Interviewer: The target is the N-terminal domain-containing protein NifU, from the NIF system for FeS cluster assembly, of Verrucomicrobiota. What are the two starting sequences?

Designer: Both are numbered sequentially along the chain shown, including the binder, which is a nanobody.
Target: MTKDAYREILEFHAEHPQGSEPLEDHDCEGTYRSQKTGNHCSVRIKLADGAIERLSAEVKGSALARACASLMVSALVGVRMSEARKTALGVKSFLEAKDASDLPGELIVYRSILSFPERFDCALLAWRAFLESEGS
Starting binder: EVQLVESGGGLVQTGDSLRLSCAASGSISRFSPMAWFRQAPGKQRELVARVFLEILTDYADFAKVRFTISRDTAKQTVYLQMSSLRPEDTAVYYCAVILKSRAYWGQGTQVTVSS

This is the structural model for those sequences.
């Protein structure tokens, strides 16, 4: 995977944000507001048999925060909540603990963010909101 | 409306290989992920594998070694090559495409692996 491919993925998600319209019918909701930037995200989840049927992430923040929220939606739709939680924790660990474990699919683009700690807040905004929703 | 048609399922023996195919009708972007899920009798549907673009993949743990997902973007078709099949792989296999906030599903193709 080349650096041009990473940029292409991020540009697509910034220009065509997946899940940007809030769900009106949902089973779970999580929110997160960054104390550092004031940016925030609201995640809504519709479940079917414990799997994510529909997922929205409404972001007030930077273009990077919007792109990363879109990546999250694309990665988590169709997945069981237990596996989605593992993914979210893995993305956090990759950036916050510099855990060098491979991230799946399009989430490999997080390698291009790893060298820029100032971007972590935006890059994790939606994942943190999602993790707030994983409680009962 | 996007429609997905799976094929390639069947009855096989333990240790056999099988290749599933799924073709999408309607226009989809190369940026829309395509995936295989499966549902065994009495179980919840679970992810098997996904492909993003042409080559970025994501596999469930049970599939990492034995299954390979691939995609022909020009034909809007996704494949699942299954090797070393086991009775626990018996399930209906569903193709999916992820658009916006949801998945669109095919009708499913049955894979049955006998002892």
């Amino acid at each position: 995977m080349t650096k041009d491919a990473y940029r292409e993925i991020l540009e697509f998600h910034a220009e065509h944000p997946q899940g940007s319209e809030p769900l009106e019918d949902h089973d779970c909701e999580g929110t997160y507001r960054s104390q550092k930037t004031g940016n925030h995200c609201s995640v809504r989840i519709k479940l079917a048999d414990g799997a994510i049927e529909r997922l929205s992430a409404e972001v007030k923040g930077s273009a990077l925060a919007r792109a990363c929220a879109s990546l999250m939606v694309s990665a988590l739709v169709g997945v069981r909540m237990s596996e989605a939680r593992k993914t979210a924790l893995g993305v956090k660990s990759f950036l916050e603990a510099k855990d060098a474990s491979d991230l799946p699919g399009e989430l490999i683009v997080y390698r291009s963010i790893l060298s820029f700690p100032e971007r972590f807040d935006c890059a994790l905004l939606a994942w943190r909101a999602f993790l707030e929703s994983e409680g009962s | 409306e996007v429609q997905l048609v799976e094929s390639g399922g069947g009855l096989v023996q333990t240790g056999d290989s099988l290749r599933l195919s799924c073709a999408a009708s309607g226009s989809i972007s190369r940026f829309s992920p395509m995936a295989w899920f499966r549902q065994a009798p009495g179980k919840q549907r679970e992810l098997v594998a996904r492909v993003f673009l042409e080559i970025l993949t994501d596999y469930a743990d049970f599939a990492k070694v034995r299954f390979t997902i691939s995609r022909d973007t020009a034909k809007q078709t996704v494949y699942l090559q299954m090797s070393s099949l086991r009775p626990e792989d018996t399930a209906v296999y569903y193709c999916a495409v992820i658009l916006k906030s949801r998945a669109y599903w095919g009708q499913g193709t049955q894979v049955t692996v006998s002892s």
Structures and outcomes here are all computed: each verdict reflects how a prediction sees the interface, and none is a laboratory measurement.

Interviewer: Trial 1 combines Pro33Val, Leu56Val and Asp58Tyr. Does this set leave predicted binding unchanged?

Designer: No, predicted binding goes down, by a large margin. In CDR2, binder Leu56 rests against target Met1, Gly105, Glu106 and Ile108; Val56 keeps only Gly105. Tyr58, also in CDR2, stays against target Pro104 as Asp58 did, and Val33 in CDR1 makes only slight contact. Binder Arg50 gains a salt bridge with target Glu106, yet the set still fares badly. The shorter Val56 side chain probably leaves part of the nonpolar surface uncovered, though the three substitutions can't be separated. The parent sequence stays as it was.

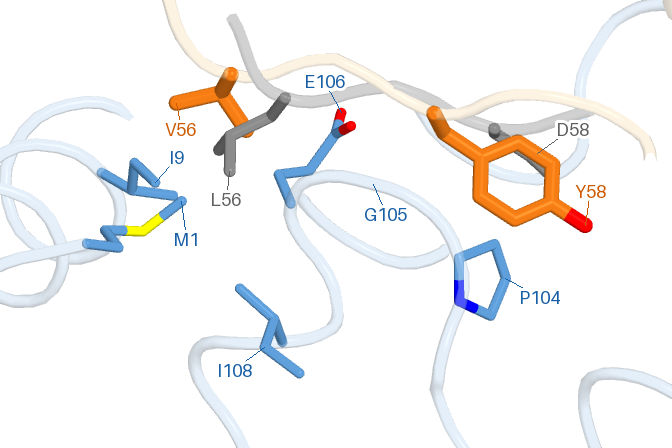
Leu56Val and Asp58Tyr near target Met1, Ile9, Pro104, Gly105, Glu106 and Ile108, with the old side chains gray, the new ones orange and the target's residues blue. The close-ups each come from a single predicted structure, whose polar contacts are dashed; only those that persist from model to model count as bonds in the text.

Interviewer: Trial 2 pairs Arg50Phe with Leu56Phe, both in CDR2. Determine whether predicted binding rises.

Designer: No, it falls, and again the predicted drop is large. In the parent sequence, the Arg50 side chain hydrogen-bonds to the backbone of target Ala75 and rests against that residue, while Leu56 covers Met1, Gly105, Glu106 and Ile108. For the double variant, the prediction settles on no placement it can trust, so there are no new contacts to compare. Phe50 can't replace arginine's charge or its side-chain hydrogen bond, which may contribute, but the pair doesn't show which substitution matters. Neither is kept.

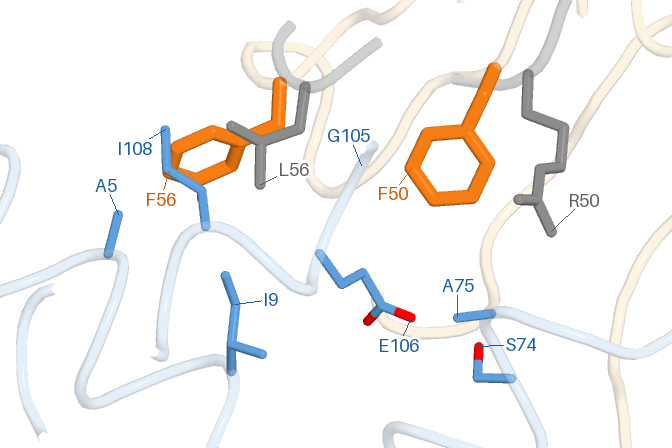
Arg50Phe and Leu56Phe beside target Ala5, Ile9, Ser74, Ala75, Gly105, Glu106 and Ile108.

Interviewer: Suppose Phe52Lys and Ser101Ile were introduced together. What would happen to predicted binding in trial 3?

Designer: It would probably weaken, and by a lot. Phe52 in CDR2 sits against target Gly105 and Glu106. Lys52 gives up Gly105 but gains a salt bridge with Glu106 and a hydrogen bond to His13. In CDR3, Ile101 keeps the backbone-to-backbone hydrogen bond that Ser101 makes with target Leu55, and adds contacts with Gly19, Arg54, Leu55 and Ser56. On paper that is more contact, not less, so the contacts don't explain the predicted fall. The parent sequence is unchanged.

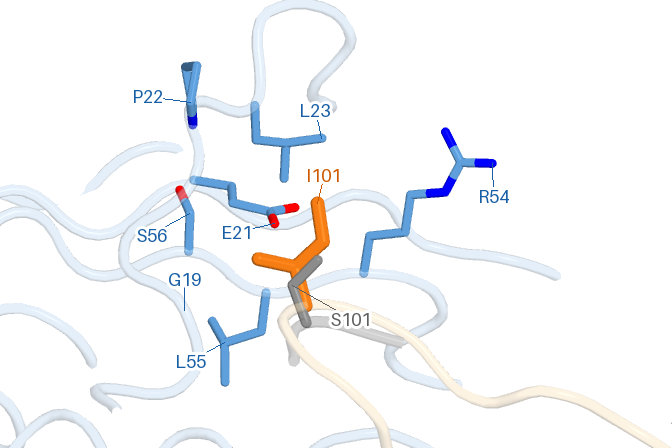
Ser101Ile facing target Gly19, Glu21, Pro22, Leu23, Arg54, Leu55 and Ser56.

Interviewer: Trial 4 is a single substitution in CDR3, Ile98Pro. Does it leave predicted binding unchanged?

Designer: No, predicted binding goes up, plainly. Ile98 lies against target Val77; Pro98 lies against Ser74 instead. Elsewhere, binder Ser29 gains contact with target Phe12, Phe31 with Ile9, and Asp58 with Gly105, while Leu56 loses Gly105 and Glu106. Proline restricts the backbone, so it may hold the loop in a shape that suits the rest of the interface; that is an inference. Pro98 is carried forward in the new parent sequence.

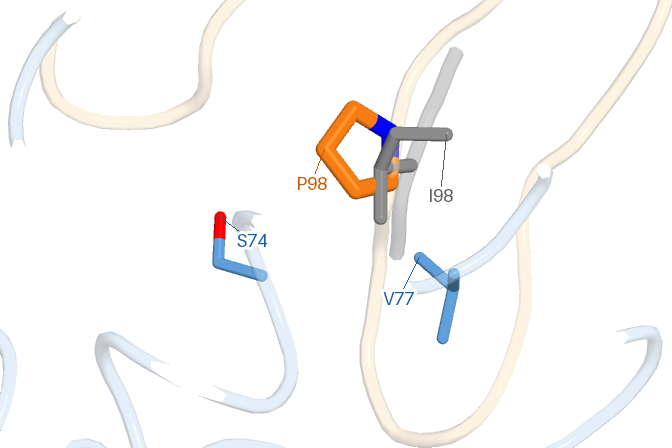
Ile98Pro with target Ser74 and Val77.

Interviewer: In trial 5, Phe31Tyr goes into CDR1. Determine whether predicted binding rises.

Designer: No, it stays about flat. Phe31 rests against target Glu8, Ile9 and Phe12. Tyr31 keeps all three and adds a hydrogen bond to Glu8. Meanwhile binder Phe52 exchanges Gly105 for Ile9, and Asp58 loses Gly105. The extra polar contact may be offset by those losses, leaving no predicted net gain. Phe31 stays in the parent sequence.

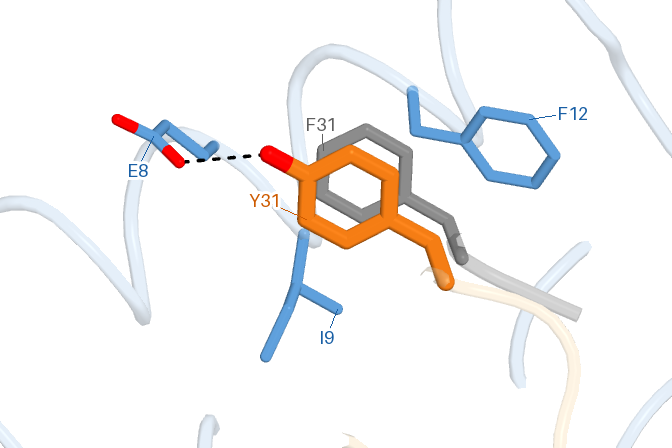
Phe31Tyr against target Glu8, Ile9 and Phe12.

Interviewer: Suppose Phe31His, Ser32Asn and Phe52Tyr were introduced together as trial 6. What would happen to predicted binding?

Designer: It would likely improve, by a plain step. In CDR1, His31 keeps the contacts with target Glu8, Ile9 and Phe12 and adds a hydrogen bond to Glu8. Asn32 only grazes Gln18, where Ser32 grazed Phe12. In CDR2, Tyr52 keeps Phe52's place against Gly105 and Glu106. Leu56 regains those same two residues, and Pro98 now reaches Val77. One reading is that His31 and Tyr52 add polarity while remaining aromatic, but the gain belongs to the set. All three enter the parent sequence.

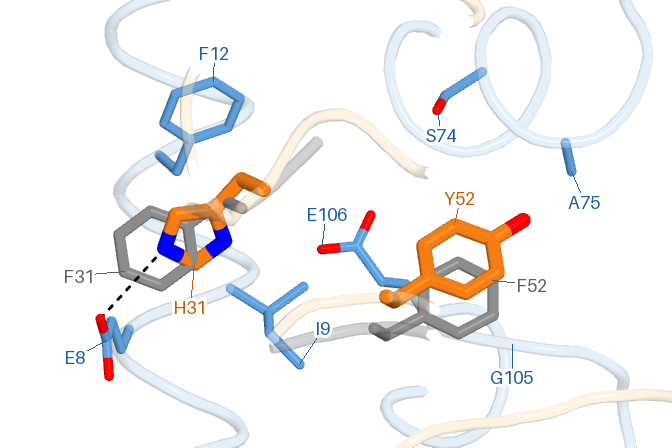
Phe31His and Phe52Tyr around target Glu8, Ile9, Phe12, Ser74, Ala75, Gly105 and Glu106.

Interviewer: Trial 7 returns to CDR3 with Pro98Tyr. Does it leave predicted binding unchanged?

Designer: No, predicted binding goes down, and far down. Tyr98 still lies against target Val77, as Pro98 does, and Arg50 even gains side-chain hydrogen bonds to the backbone of Ser74 and Val77. But in CDR1, His31 loses its contact and hydrogen bond with Glu8, and Ser29 loses Phe12. The larger, less constrained residue may shift the binder enough to cost those CDR1 contacts. Pro98 remains.

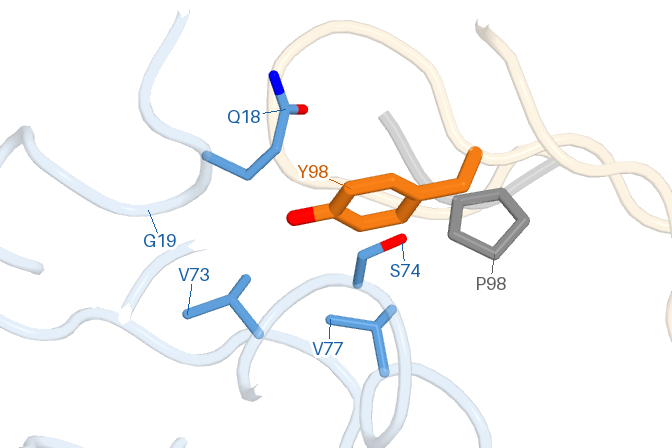
Pro98Tyr near target Gln18, Gly19, Val73, Ser74 and Val77.

Interviewer: Trial 8 tests Ala103Tyr, also in CDR3. Determine whether predicted binding rises.

Designer: No, it falls, again by a large predicted margin. Ala103 touches target Glu53 and Val77 only lightly, whereas Tyr103 sits firmly against Val77 and Gly78. In exchange, Pro98 loses Val77, His31 loses Ile9 and Ser29 loses Phe12. Tyrosine's bulk probably crowds a spot where alanine fits, displacing its neighbours. The parent sequence keeps Ala103.

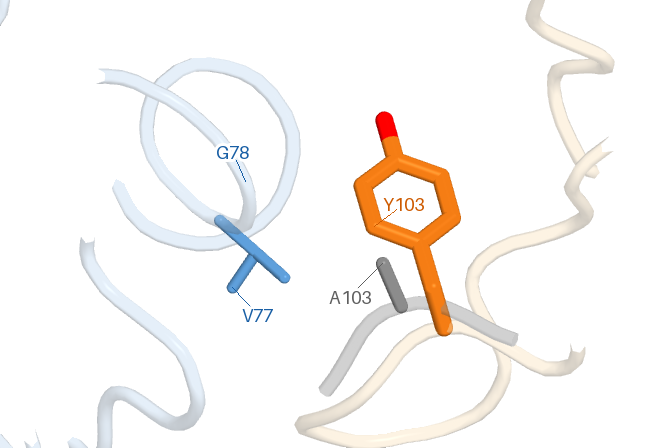
Ala103Tyr beside target Val77 and Gly78.

Interviewer: Suppose Leu56Phe and Ser101Phe were introduced together as trial 9. What would happen to predicted binding?

Designer: It would likely improve, plainly. Phe56 gives up Met1 but reaches target Ala5, Tyr6 and Ile9 while keeping Gly105, Glu106 and Ile108. Phe101 retains the backbone hydrogen bonding with Leu55 and adds contact with Leu23 and Arg54. Binder Arg102 also moves away from the like-charged target Arg54. The two large aromatic rings probably cover more nonpolar surface, though this trial can't divide the credit between them. Both are carried forward.

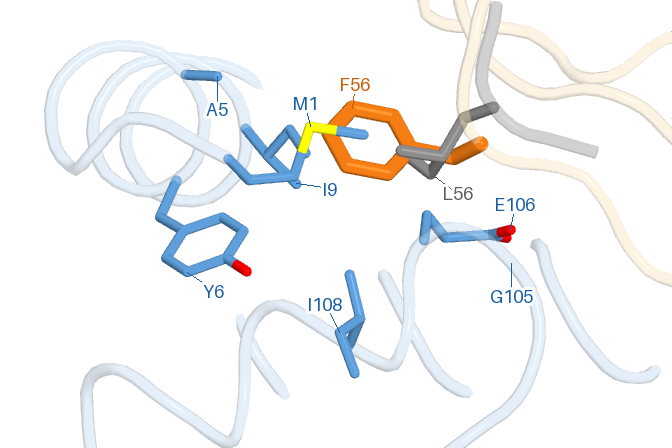
Leu56Phe over target Met1, Ala5, Tyr6, Ile9, Gly105, Glu106 and Ile108.

Interviewer: Trial 10 combines Pro33Arg in CDR1 with Phe56Leu in CDR2. Does the pair leave predicted binding unchanged?

Designer: No, predicted binding goes down sharply. Arg33 forms a salt bridge with target Glu106 and side-chain hydrogen bonds to the backbone of Ser74 and Ala75. Yet Arg50 loses its own salt bridge with Glu106 and its bond to Ser74, so the newcomer seems largely to take over existing interactions. Leu56 also covers less than Phe56, keeping Gly105 and Ile108 and regaining Met1. Which change costs more is unresolved, and neither is kept.

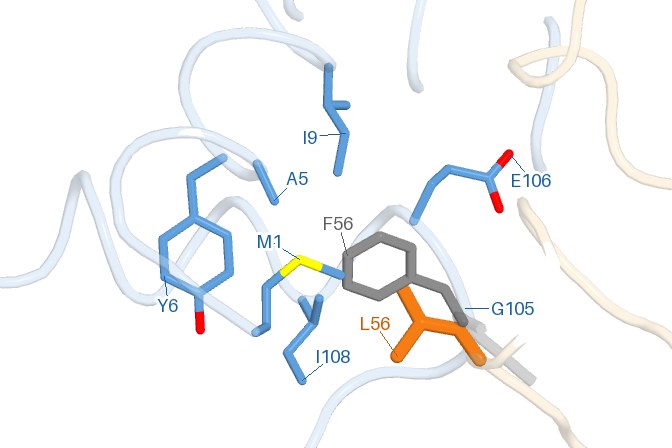
Phe56Leu with target Met1, Ala5, Tyr6, Ile9, Gly105, Glu106 and Ile108.

Interviewer: In trial 11, Phe56Glu joins Leu99Ile and Ala103Gly. Determine whether predicted binding rises.

Designer: No, it falls, by a large predicted margin. Phe56 has broad contact with the target, while Leu99 and Ala103 in CDR3 touch it only lightly. The prediction offers no trustworthy placement for the variant. A negative charge suits neither the nonpolar residues under Phe56 nor nearby target Glu106, so Glu56 is a reasonable suspect, but the set doesn't isolate it. The parent sequence stands.

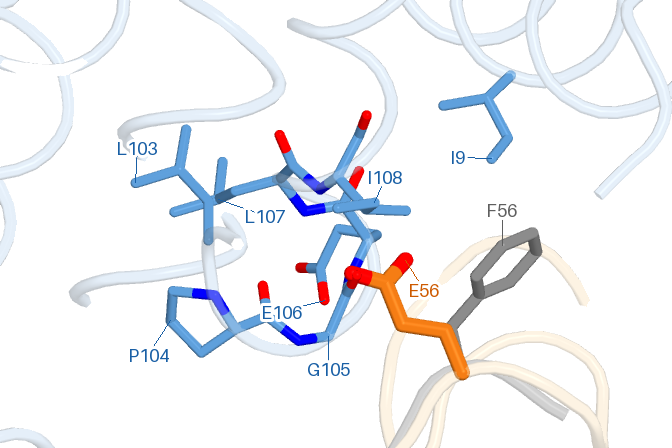
Phe56Glu, laid onto the earlier design's pose, near target Ile9, Leu103, Pro104, Gly105, Glu106, Leu107 and Ile108.

Interviewer: Suppose Leu53Phe were introduced into CDR2 as trial 12. What would happen to predicted binding?

Designer: It would probably weaken a great deal. Leu53 only brushes target Ile9; Phe53 rests against both Glu8 and Ile9. However, Arg50 loses its salt bridge with Glu106 and its hydrogen bond to the backbone of Ser74, and Tyr52 trades Ile9 for Gly105. The bulkier ring may gain local contact at its neighbours' expense. Leu53 stays.

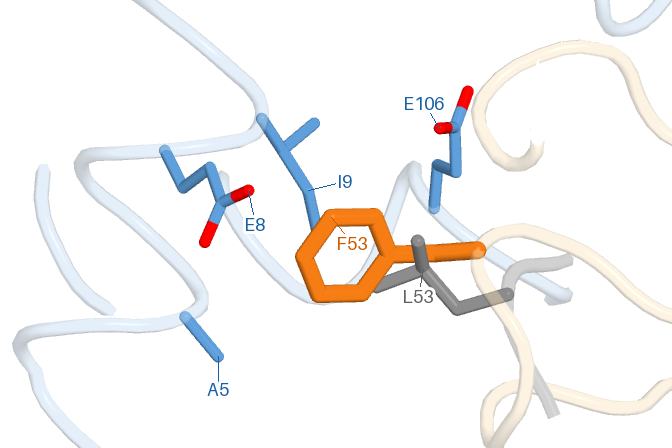
Leu53Phe beside target Ala5, Glu8, Ile9 and Glu106.

Interviewer: Trial 13 is Arg102Trp in CDR3. Does it leave predicted binding unchanged?

Designer: No, predicted binding goes down, once more by a lot. Arg102 lightly touches target Glu53, Arg54 and Val77, while Trp102 settles against Arg54. Arg50 again loses Glu106 and the backbone of Ser74, and Tyr52 again swaps Ile9 for Gly105. Those lost polar contacts may outweigh what tryptophan gains. Arg102 is retained.

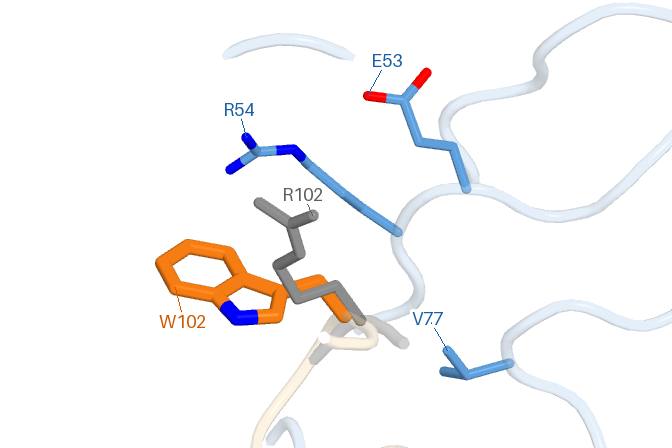
Arg102Trp facing target Glu53, Arg54 and Val77.

Interviewer: Trial 14 pairs Ser29Val in CDR1 with Tyr52Arg in CDR2. Determine whether predicted binding rises.

Designer: No, it falls, and the predicted loss is large. Ser29 sits against target Phe12. Tyr52 contacts Ile9 and Glu106 and hydrogen-bonds to His13. No reliable placement emerges for the variant, so its contacts can't be compared. Losing the aromatic ring at 52 may hurt, but Val29 could also contribute. The parent sequence is unchanged.

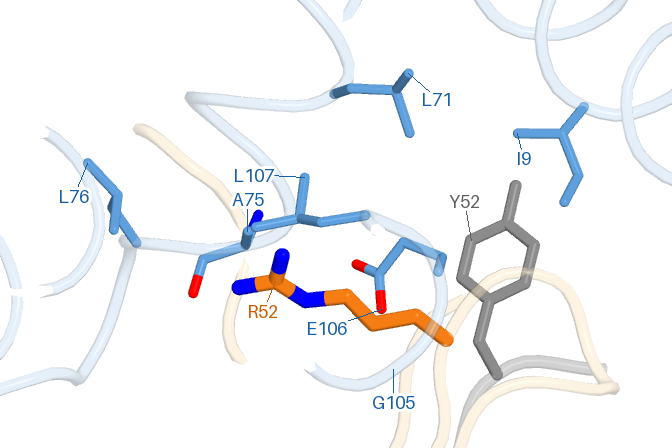
Tyr52Arg, laid onto the earlier design's pose, near target Ile9, Leu71, Ala75, Leu76, Gly105, Glu106 and Leu107.

Interviewer: Suppose Phe101Met were introduced into CDR3 as trial 15. What would happen to predicted binding?

Designer: It would probably weaken, plainly though less drastically than in trial 14. Met101 keeps the backbone hydrogen bonding with target Leu55 but exchanges Leu23 and Arg54 for Glu21. Arg102 returns close to the like-charged Arg54, and Phe56 loses Glu106. The flexible methionine seems a poorer substitute for the aromatic ring here. Phe101 stays.

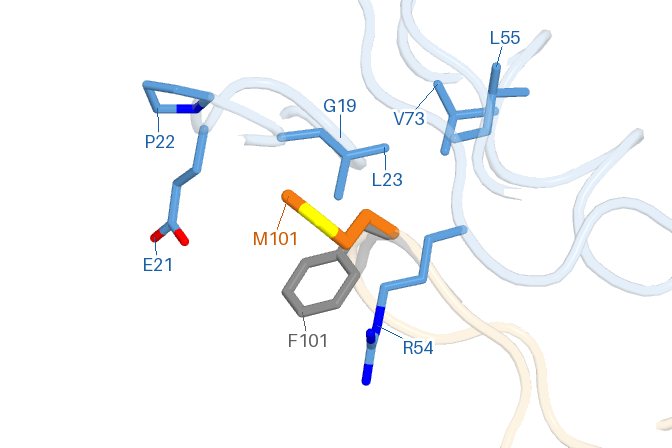
Phe101Met near target Gly19, Glu21, Pro22, Leu23, Arg54, Leu55 and Val73.

Interviewer: Which sequence is the overall best?

Designer: The parent sequence from trial 9, carrying Phe31His, Ser32Asn, Phe52Tyr, Leu56Phe, Ile98Pro and Ser101Phe. Its predicted binding is far better than the starting binder's.
Final binder: EVQLVESGGGLVQTGDSLRLSCAASGSISRHNPMAWFRQAPGKQRELVARVYLEIFTDYADFAKVRFTISRDTAKQTVYLQMSSLRPEDTAVYYCAVPLKFRAYWGQGTQVTVSS

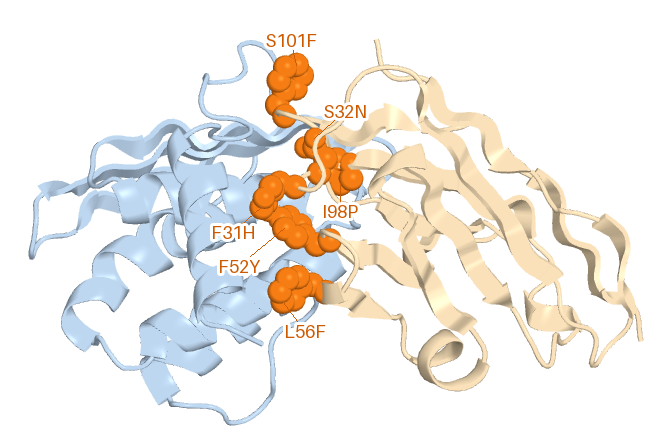
The whole final complex, with the target pale blue, the binder pale orange and the side chains that differ from the start shown as orange spheres.

Interviewer: What does this target want from a binder?

Designer: The predictions favor broad aromatic contact combined with a few well-placed polar groups. At binder position 56, phenylalanine over target Ala5, Tyr6, Ile9 and Ile108 looks best, although it was gained alongside Phe101 and also appears in the failed pair with Phe50. At 101, phenylalanine is favored over methionine in a direct comparison. At 52, an aromatic residue looks safer than lysine or arginine, though both were tried only in combinations.

Position 98 gives the clearest lesson: proline is favored over both isoleucine and tyrosine. At 31, phenylalanine and tyrosine score alike, and histidine belongs to an improved set. Arg50 is worth protecting for its contacts with target Glu106 and the backbone of Ser74 and Ala75, but those contacts alone don't guarantee a good prediction.

What the predictions advise against is added bulk at 53, 102 or 103, where Leu, Arg and Ala are favored over the larger aromatics tried. They also give no support for replacing Pro33 with valine or arginine, or for an acidic residue at 56, though those cautions rest on combined substitutions. A new contact is a poor bargain if it disturbs the contacts around it.